Reading a minibinder's interface with a DUF192 domain

The starting design is a helical minibinder of 92 residues that lays its fourth helix across its target, a DUF192 domain-containing protein, with the first and third helices in support. All the structures and binding effects described here are computed, and none is measured.

Target sequence: MAATDLKLVHVDSGKVLAATLESPRTFIGAGIGLMFRRSLPTGHGMLIDHCNGIHMLFMNFPIDAVFLDRLDRVKKVYRRLPPWYGAVWLVWGAAKVVELPAGSTEGIDLKPGEQLEFASAR

Starting design: MSEEEREEYKEKLMKLLEELFKNMFKGDKKTIKRVLDEAEKILEEIYKEDGGDEEVKDLIEFIKAYKKTGETYLLYIIYKMLQYFINKYFDQ

This is the structural model for those sequences.
């Protein structure tokens, strides 16, 4: 996994969903995702491309999952997916997912169609 | 690879991904083995036709490792790799 230079912002509110995004550099890394990790630091998120469903097997902490289309508009938000038991088969039209510490989407109205932006963190 | 052949592979792999999703929580080893055998066969055909794509090779090797070791964490990594591959490879 490697940190990117990107943050994730909800355009209409200006609120920051993740100040620092991580992204897998490899195909195998994308398969692993957040498996085996003890936690994800507050303000961090993981961007996984080509993803329209997730499982929480071998996950050790709950997450908020934000599914986006190719234009980075919200398709579906799952809040506090439980470790091991959480699963999402298929979010139609999703092109990627951002996985965040549980609670990261609290207080932000992320309705379907809301625009997000992957902006420079510098 | 023809457009029809490509669409046929996509449909077969999507069906296998769904079967894997439904069965990996139950631990149904017989179904999981059948699904992975079928997926491996299709991936080997794609590997041969598309000139040795490294991601396809990696996925095949993970499937073989799971068959040899039985380690469940490999199964769950394979699931995510297969989903990623289908979405990336067949995305126009």
């Amino acid at each position: 996994m490697a940190a990117t230079d990107l943050k994730l912002v909800h355009v209409d509110s200006g609120k920051v969903l993740a100040a620092t995004l991580e992204s897998p550099r490899t195909f195998i890394g994308a398969g692993i995702g957040l498996m085996f990790r003890r936690s994800l630091p507050t303000g961090h998120g993981m961007l996984i491309d080509h993803c329209n469903g997730i499982h929480m097997l071998f996950m050790n902490f709950p997450i908020d999952a934000v599914f986006l289309d190719r234009l980075d508009r919200v398709k579906k938000v799952y809040r506090r997916l439980p470790p091991w038991y959480g699963a999402v088969w298929l979010v139609w039209g999703a092109a990627k997912v951002v996985e965040l510490p549980a609670g990261s989407t609290e207080g932000i109205d992320l309705k379907p169609g809301e625009q997000l932006e992957f902006a420079s963190a510098r | 690879m023809s457009e029809e052949e490509r669409e046929e592979y996509k449909e077969k792999l999507m069906k296998l991904l769904e079967e894997l999703f439904k069965n990996m929580f139950k631990g149904d080893k017989k179904t999981i083995k059948r699904v992975l055998d079928e997926a491996e066969k299709i991936l080997e055909e794609i590997y041969k036709e598309d000139g040795g794509d490294e991601e396809v090779k990696d996925l095949i090797e993970f499937i073989k490792a799971y068959k040899k070791t039985g380690e469940t964490y490999l199964l769950y990594i394979i699931y995510k790799m297969l989903q990623y591959f289908i979405n990336k490879y067949f995305d126009q």

The binder's helix 4 runs along a short target helix, which includes F27, I28, G31 and I32, and over the target loops carrying M35, F36 and the stretch from H50 to F58. Helix 3 meets target F27 and I28, while helix 1 covers target L57 and the loop from A87 to W89. Each step tries a mutation on the best design so far, the incumbent, and is judged against it.

The binder's E55, in helix 3, rests against target F27. Is E55K a help, a hindrance, or neither for binding the target?

Result: A hindrance, by the prediction, so E55 stays. The lysine still rests against F27. The mutation reverses a charge, but the contacts offer no explanation for the drop.

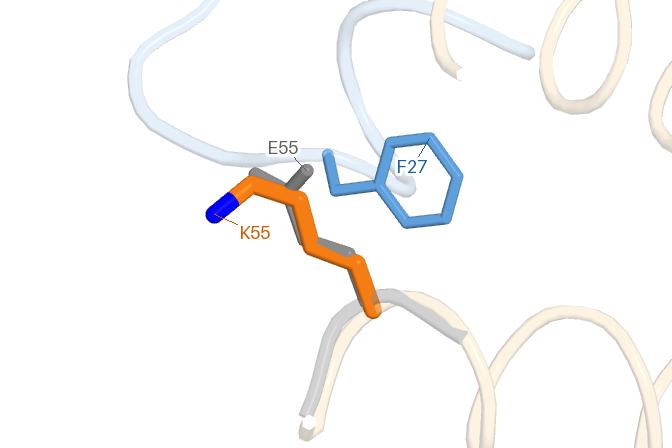
E55K beside target F27, with the old side chain in gray, the new one in orange and the target's residues in blue. Each close-up shows one of several predicted models, with close polar atoms joined by dashes; the text counts only contacts that most of the models share.

In helix 4, the binder's I77 sits against target G31, I32 and M35. Verdict on I77Y?

Result: Strongly detrimental to predicted binding. The tyrosine touches target I28, G31 and I32 and hydrogen bonds to the I28 backbone, but leaves M35. Nearby, binder Y76 loses its backbone hydrogen bond to target H55, and other contacts rearrange. The ring probably does not fit the space that isoleucine fills, and its new hydrogen bond cannot make up for that.

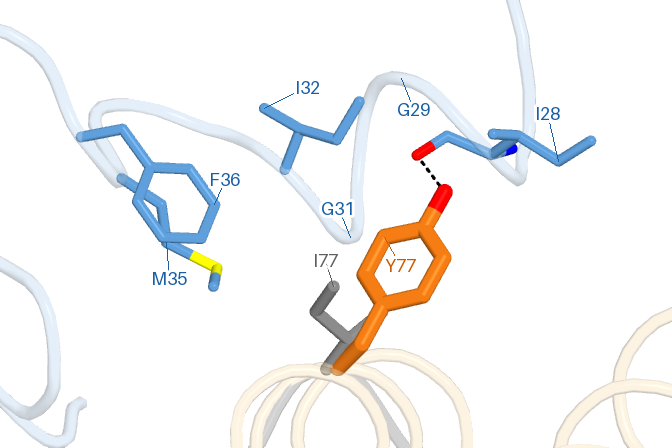
I77Y among target I28, G29, G31, I32, M35 and F36.

Over in helix 1, the binder's L17 leans on target W89. Any binding penalty from L17Q?

Result: None predicted, and no bonus either, so the incumbent keeps its leucine. Glutamine maintains the W89 contact, with small shifts elsewhere. An uncharged side chain of similar size seems able to lie against the tryptophan even with a polar tip.

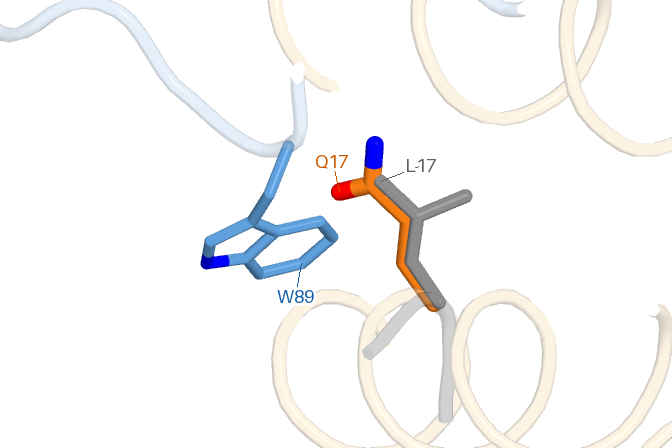
L17Q next to target W89.

Back at the binder's I77, the neighbors are target G31, I32 and M35. Does I77D help, hurt, or do neither?

Result: It hurts predicted binding badly. The modelling cannot place this variant on the target with any confidence, so there are no new contacts to read. A likely cause is that aspartate takes away nonpolar surface and brings a charge into a greasy spot, where it must shed water without finding a partner.

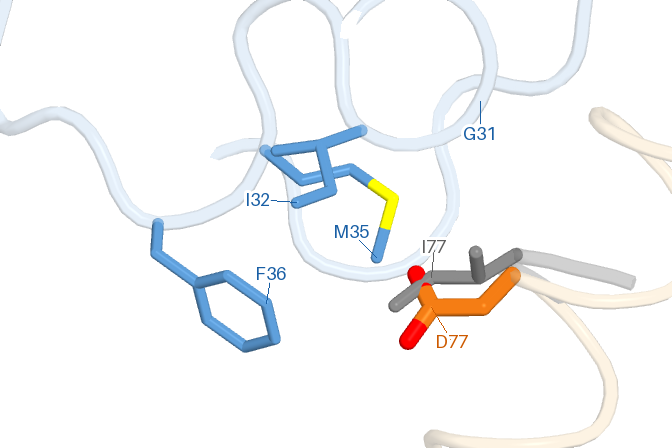
I77D with target G31, I32, M35 and F36.

The binder's L17 has target W89 as its partner. What is the verdict on L17F?

Result: Detrimental in the model. Phenylalanine does touch W89, but binder F21 loses target A87 and V88, and binder M24 loses target H55. A new hydrogen bond from binder Q83 to target N52 does not rescue the design. The larger ring may keep the neighboring side chains from settling against the target.

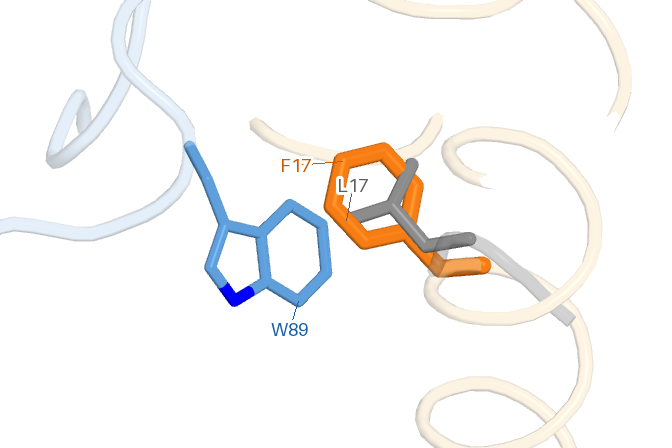
L17F alongside target W89.

Staying with that leucine and its contact with target W89, is there a binding penalty from L17K?

Result: Yes, a large predicted penalty. Lysine makes no lasting contact with the target. Binder E18 also leaves W89, and binder F21 trades target A87 and V88 for H55 and L57. Since glutamine is tolerated here, the charge or the extra length is a likelier culprit than polarity alone.

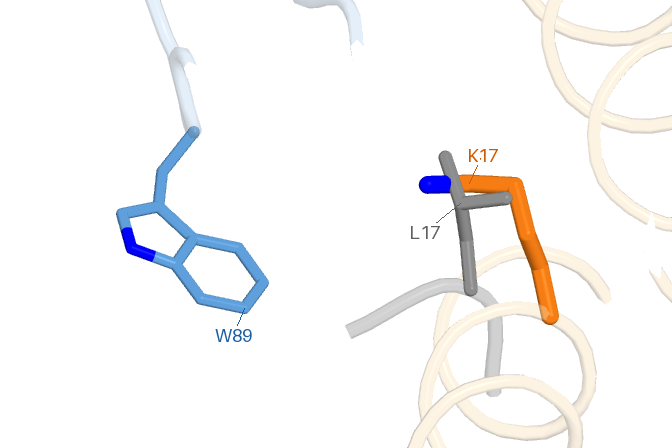
L17K and target W89.

The binder's T72, in helix 4, only grazes target F58. Would you call T72D a help, a hindrance, or neither?

Result: A predicted help, and this design becomes the incumbent. Aspartate also just brushes F58, while binder I77 gains a contact with target F36. The benefit may be indirect: aspartate is often favorable near the start of a helix and could help seat helix 4, though the contacts do not establish that.

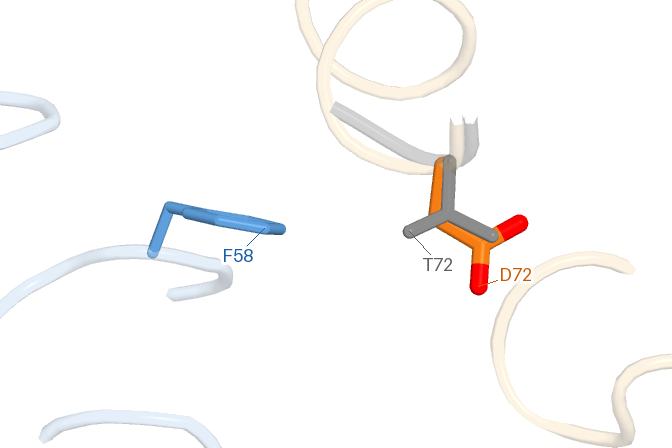
T72D near target F58.

In helix 1, the binder's F21 spans target A87, V88 and W89. Verdict on F21I?

Result: Highly detrimental, the model says. Isoleucine holds on to W89 alone. Binder L17 and E18 both lose that tryptophan, although binder F25 picks it up. The broad phenylalanine ring appears to position helix 1 on this loop, a job that a smaller, branched side chain does poorly despite being hydrophobic.

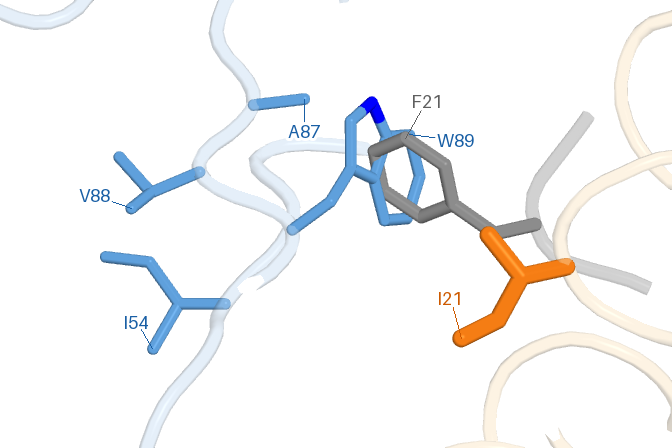
F21I with target I54, A87, V88 and W89.

The binder's D58, in helix 3, lies against target F27. Does D58S carry a binding penalty?

Result: No penalty and no bonus in the prediction, so D58 remains. Serine hardly reaches F27, which suggests that this contact contributes little. Binder L59, M81, Y84 and F85 still surround the same ring.

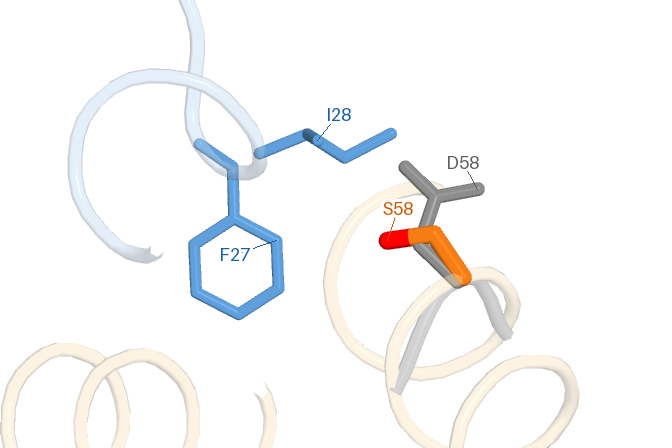
D58S beside target F27 and I28.

The incumbent's D72 makes only glancing contact with target F58. Is D72S helpful, harmful, or neither?

Result: Harmful to computed binding, and the aspartate stays. Serine skims F58 too, but binder I77 loses target F36 and binder M24 loses target L57. Aspartate has now outdone both threonine and serine, with the F36 contact following it each time. That points to an effect of the carboxylate on how the neighboring residues sit.

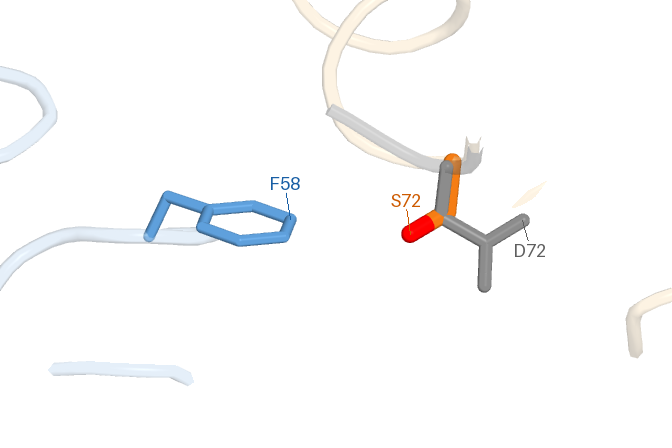
D72S near target F58.

The binder's E55 still rests on target F27. Your verdict on E55R?

Result: Predicted to be detrimental. Arginine keeps the F27 contact, and binder D58 gains one with target I28. Arginine can stack well on aromatic rings, but no benefit shows here, and the contacts leave the decline unexplained.

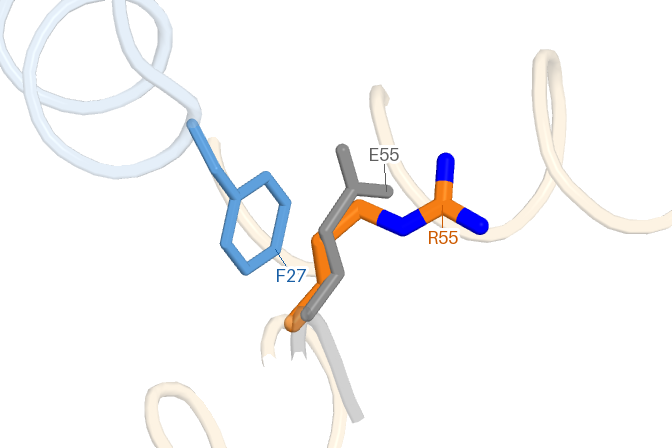
E55R against target F27.

In helix 4, the binder's Q83 touches target G53 and hydrogen bonds to its backbone. Any cost to binding from Q83M?

Result: None is expected, nor any gain, and Q83 is kept. Methionine gives up the hydrogen bond but lies along target C51, N52 and G53. The wider contact plausibly offsets the lost bond.

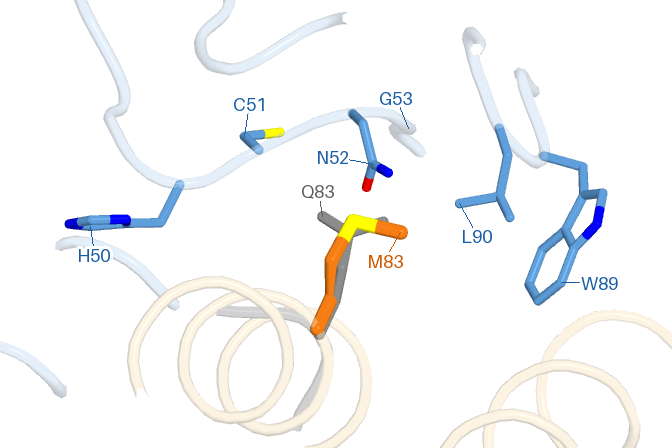
Q83M among target H50, C51, N52, G53, W89 and L90.

At the end of helix 4, the binder's D91 forms a salt bridge with target R70. Is D91N a help, a hindrance, or neither?

Result: Neither, really, as modelled, so the incumbent stands. Asparagine has no stable contact with the target. Salt bridges at the edge of an interface compete with water and often add little, which may be why this one can go.

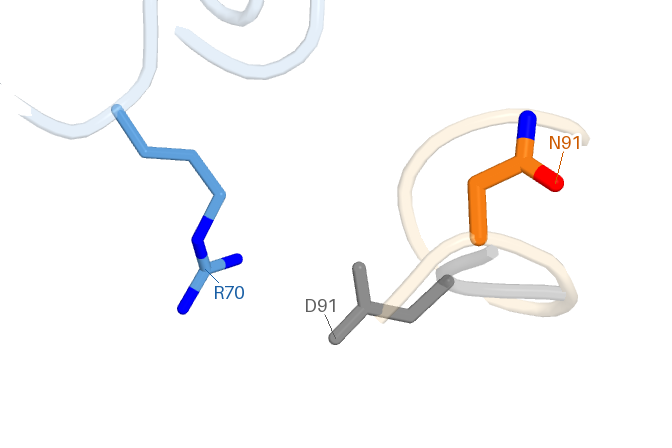
D91N and target R70.

The binder's E18, in helix 1, flanks target W89. Verdict on E18Q?

Result: Neutral in the prediction, and E18 stays. Glutamine touches W89 just as glutamate does. The two have nearly the same shape, so the contact probably relies on the body of the side chain more than on its charge.

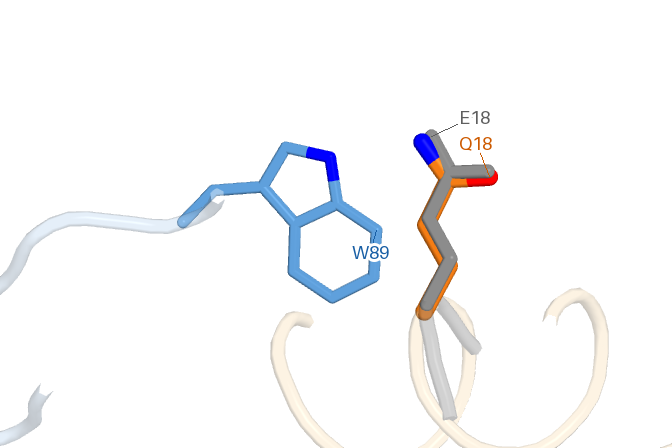
E18Q beside target W89.

The binder's Y73, in helix 4, nestles against target F36 and F58. Any binding penalty from Y73F?

Result: The model finds none, and no bonus either, so the tyrosine is retained. Phenylalanine keeps both contacts. The ring seems to do the work between these aromatic partners, with the hydroxyl adding little.

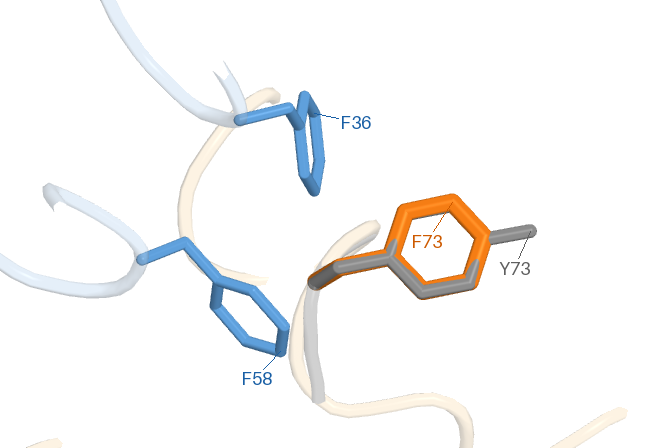
Y73F with target F36 and F58.

Also in helix 4, the binder's Y76 touches target L57 and F58 and makes a backbone hydrogen bond with target H55. Does Y76A help binding, hinder it, or neither?

Result: It helps predicted binding, and the new incumbent carries it along with T72D. Alanine keeps L57, F58 and the hydrogen bond, and adds target M35. Binder D72 now makes fuller contact with F58. Removing the bulky ring probably lets helix 4 settle closer to the target, and alanine's liking for helices may contribute.

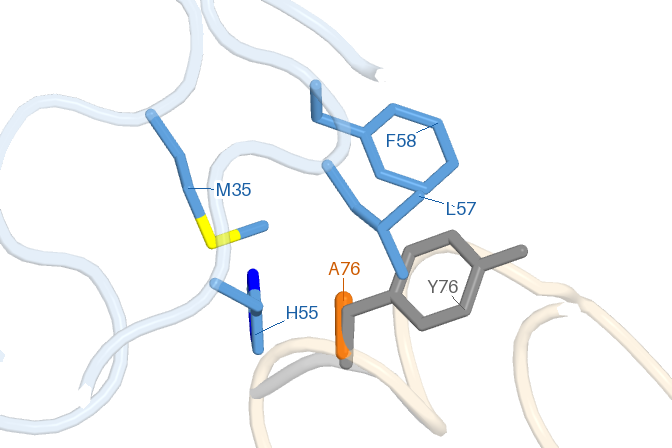
Y76A among target M35, H55, L57 and F58.

In this incumbent, the binder's E55 continues to touch target F27. What is the verdict on E55K now?

Result: Neutral by the computation, so glutamate stays. Lysine again keeps the F27 contact. The same mutation counted against the starting design, so its effect either depends on the rest of the binder or is hard to resolve. The contacts do not say which.

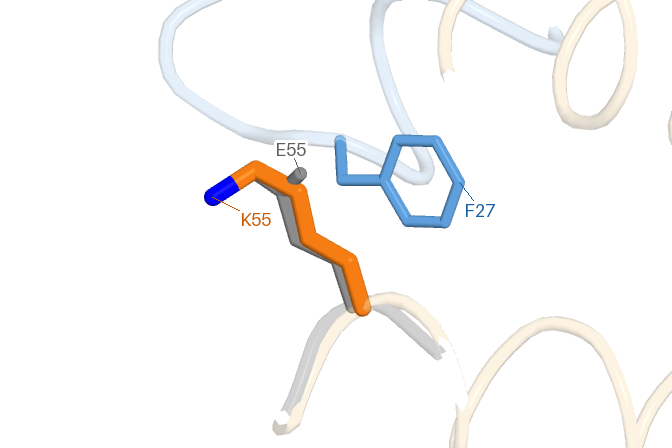
E55K next to target F27 in the design carrying T72D+Y76A.

The best design overall is T72D+Y76A. It is predicted to bind better than the starting design, and its interface is modelled with confidence.

Final design: MSEEEREEYKEKLMKLLEELFKNMFKGDKKTIKRVLDEAEKILEEIYKEDGGDEEVKDLIEFIKAYKKTGEDYLLAIIYKMLQYFINKYFDQ

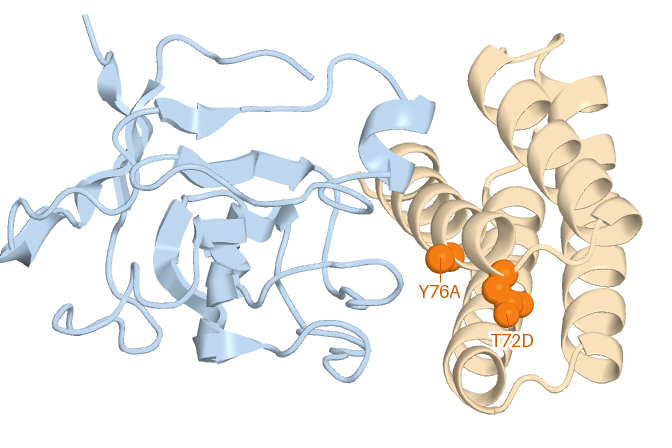
The final complex, with the target in pale blue, the binder in pale orange and the side chains changed by T72D+Y76A as orange spheres.

What does this target want from a binder? The predictions favor a close nonpolar fit along helix 4. Binder position 77 does best with isoleucine against target G31, I32 and M35, and both tyrosine and aspartate are best avoided there. Position 76 prefers a small alanine to tyrosine, and position 72 prefers aspartate to threonine or serine. At position 73, either tyrosine or phenylalanine suits target F36 and F58.

On helix 1, the predictions favor keeping the ring of binder F21 across target A87, V88 and W89. Beside it, position 17 takes a medium, uncharged side chain such as leucine or glutamine, while phenylalanine and especially lysine fare worse. The binder's L59, M81, Y84 and F85 around target F27, and N87 with its hydrogen bonds to target H50 and N52, persist in the final model, though no step tests them.

The polar contacts from binder positions 18, 58, 83 and 91 look more forgiving, each accepting a substitution with little predicted change. At position 55, a positive charge never improves on glutamate and sometimes does worse. Across the interface, the predictions favor side chains that let their neighbors stay seated, even over larger ones that offer a new contact.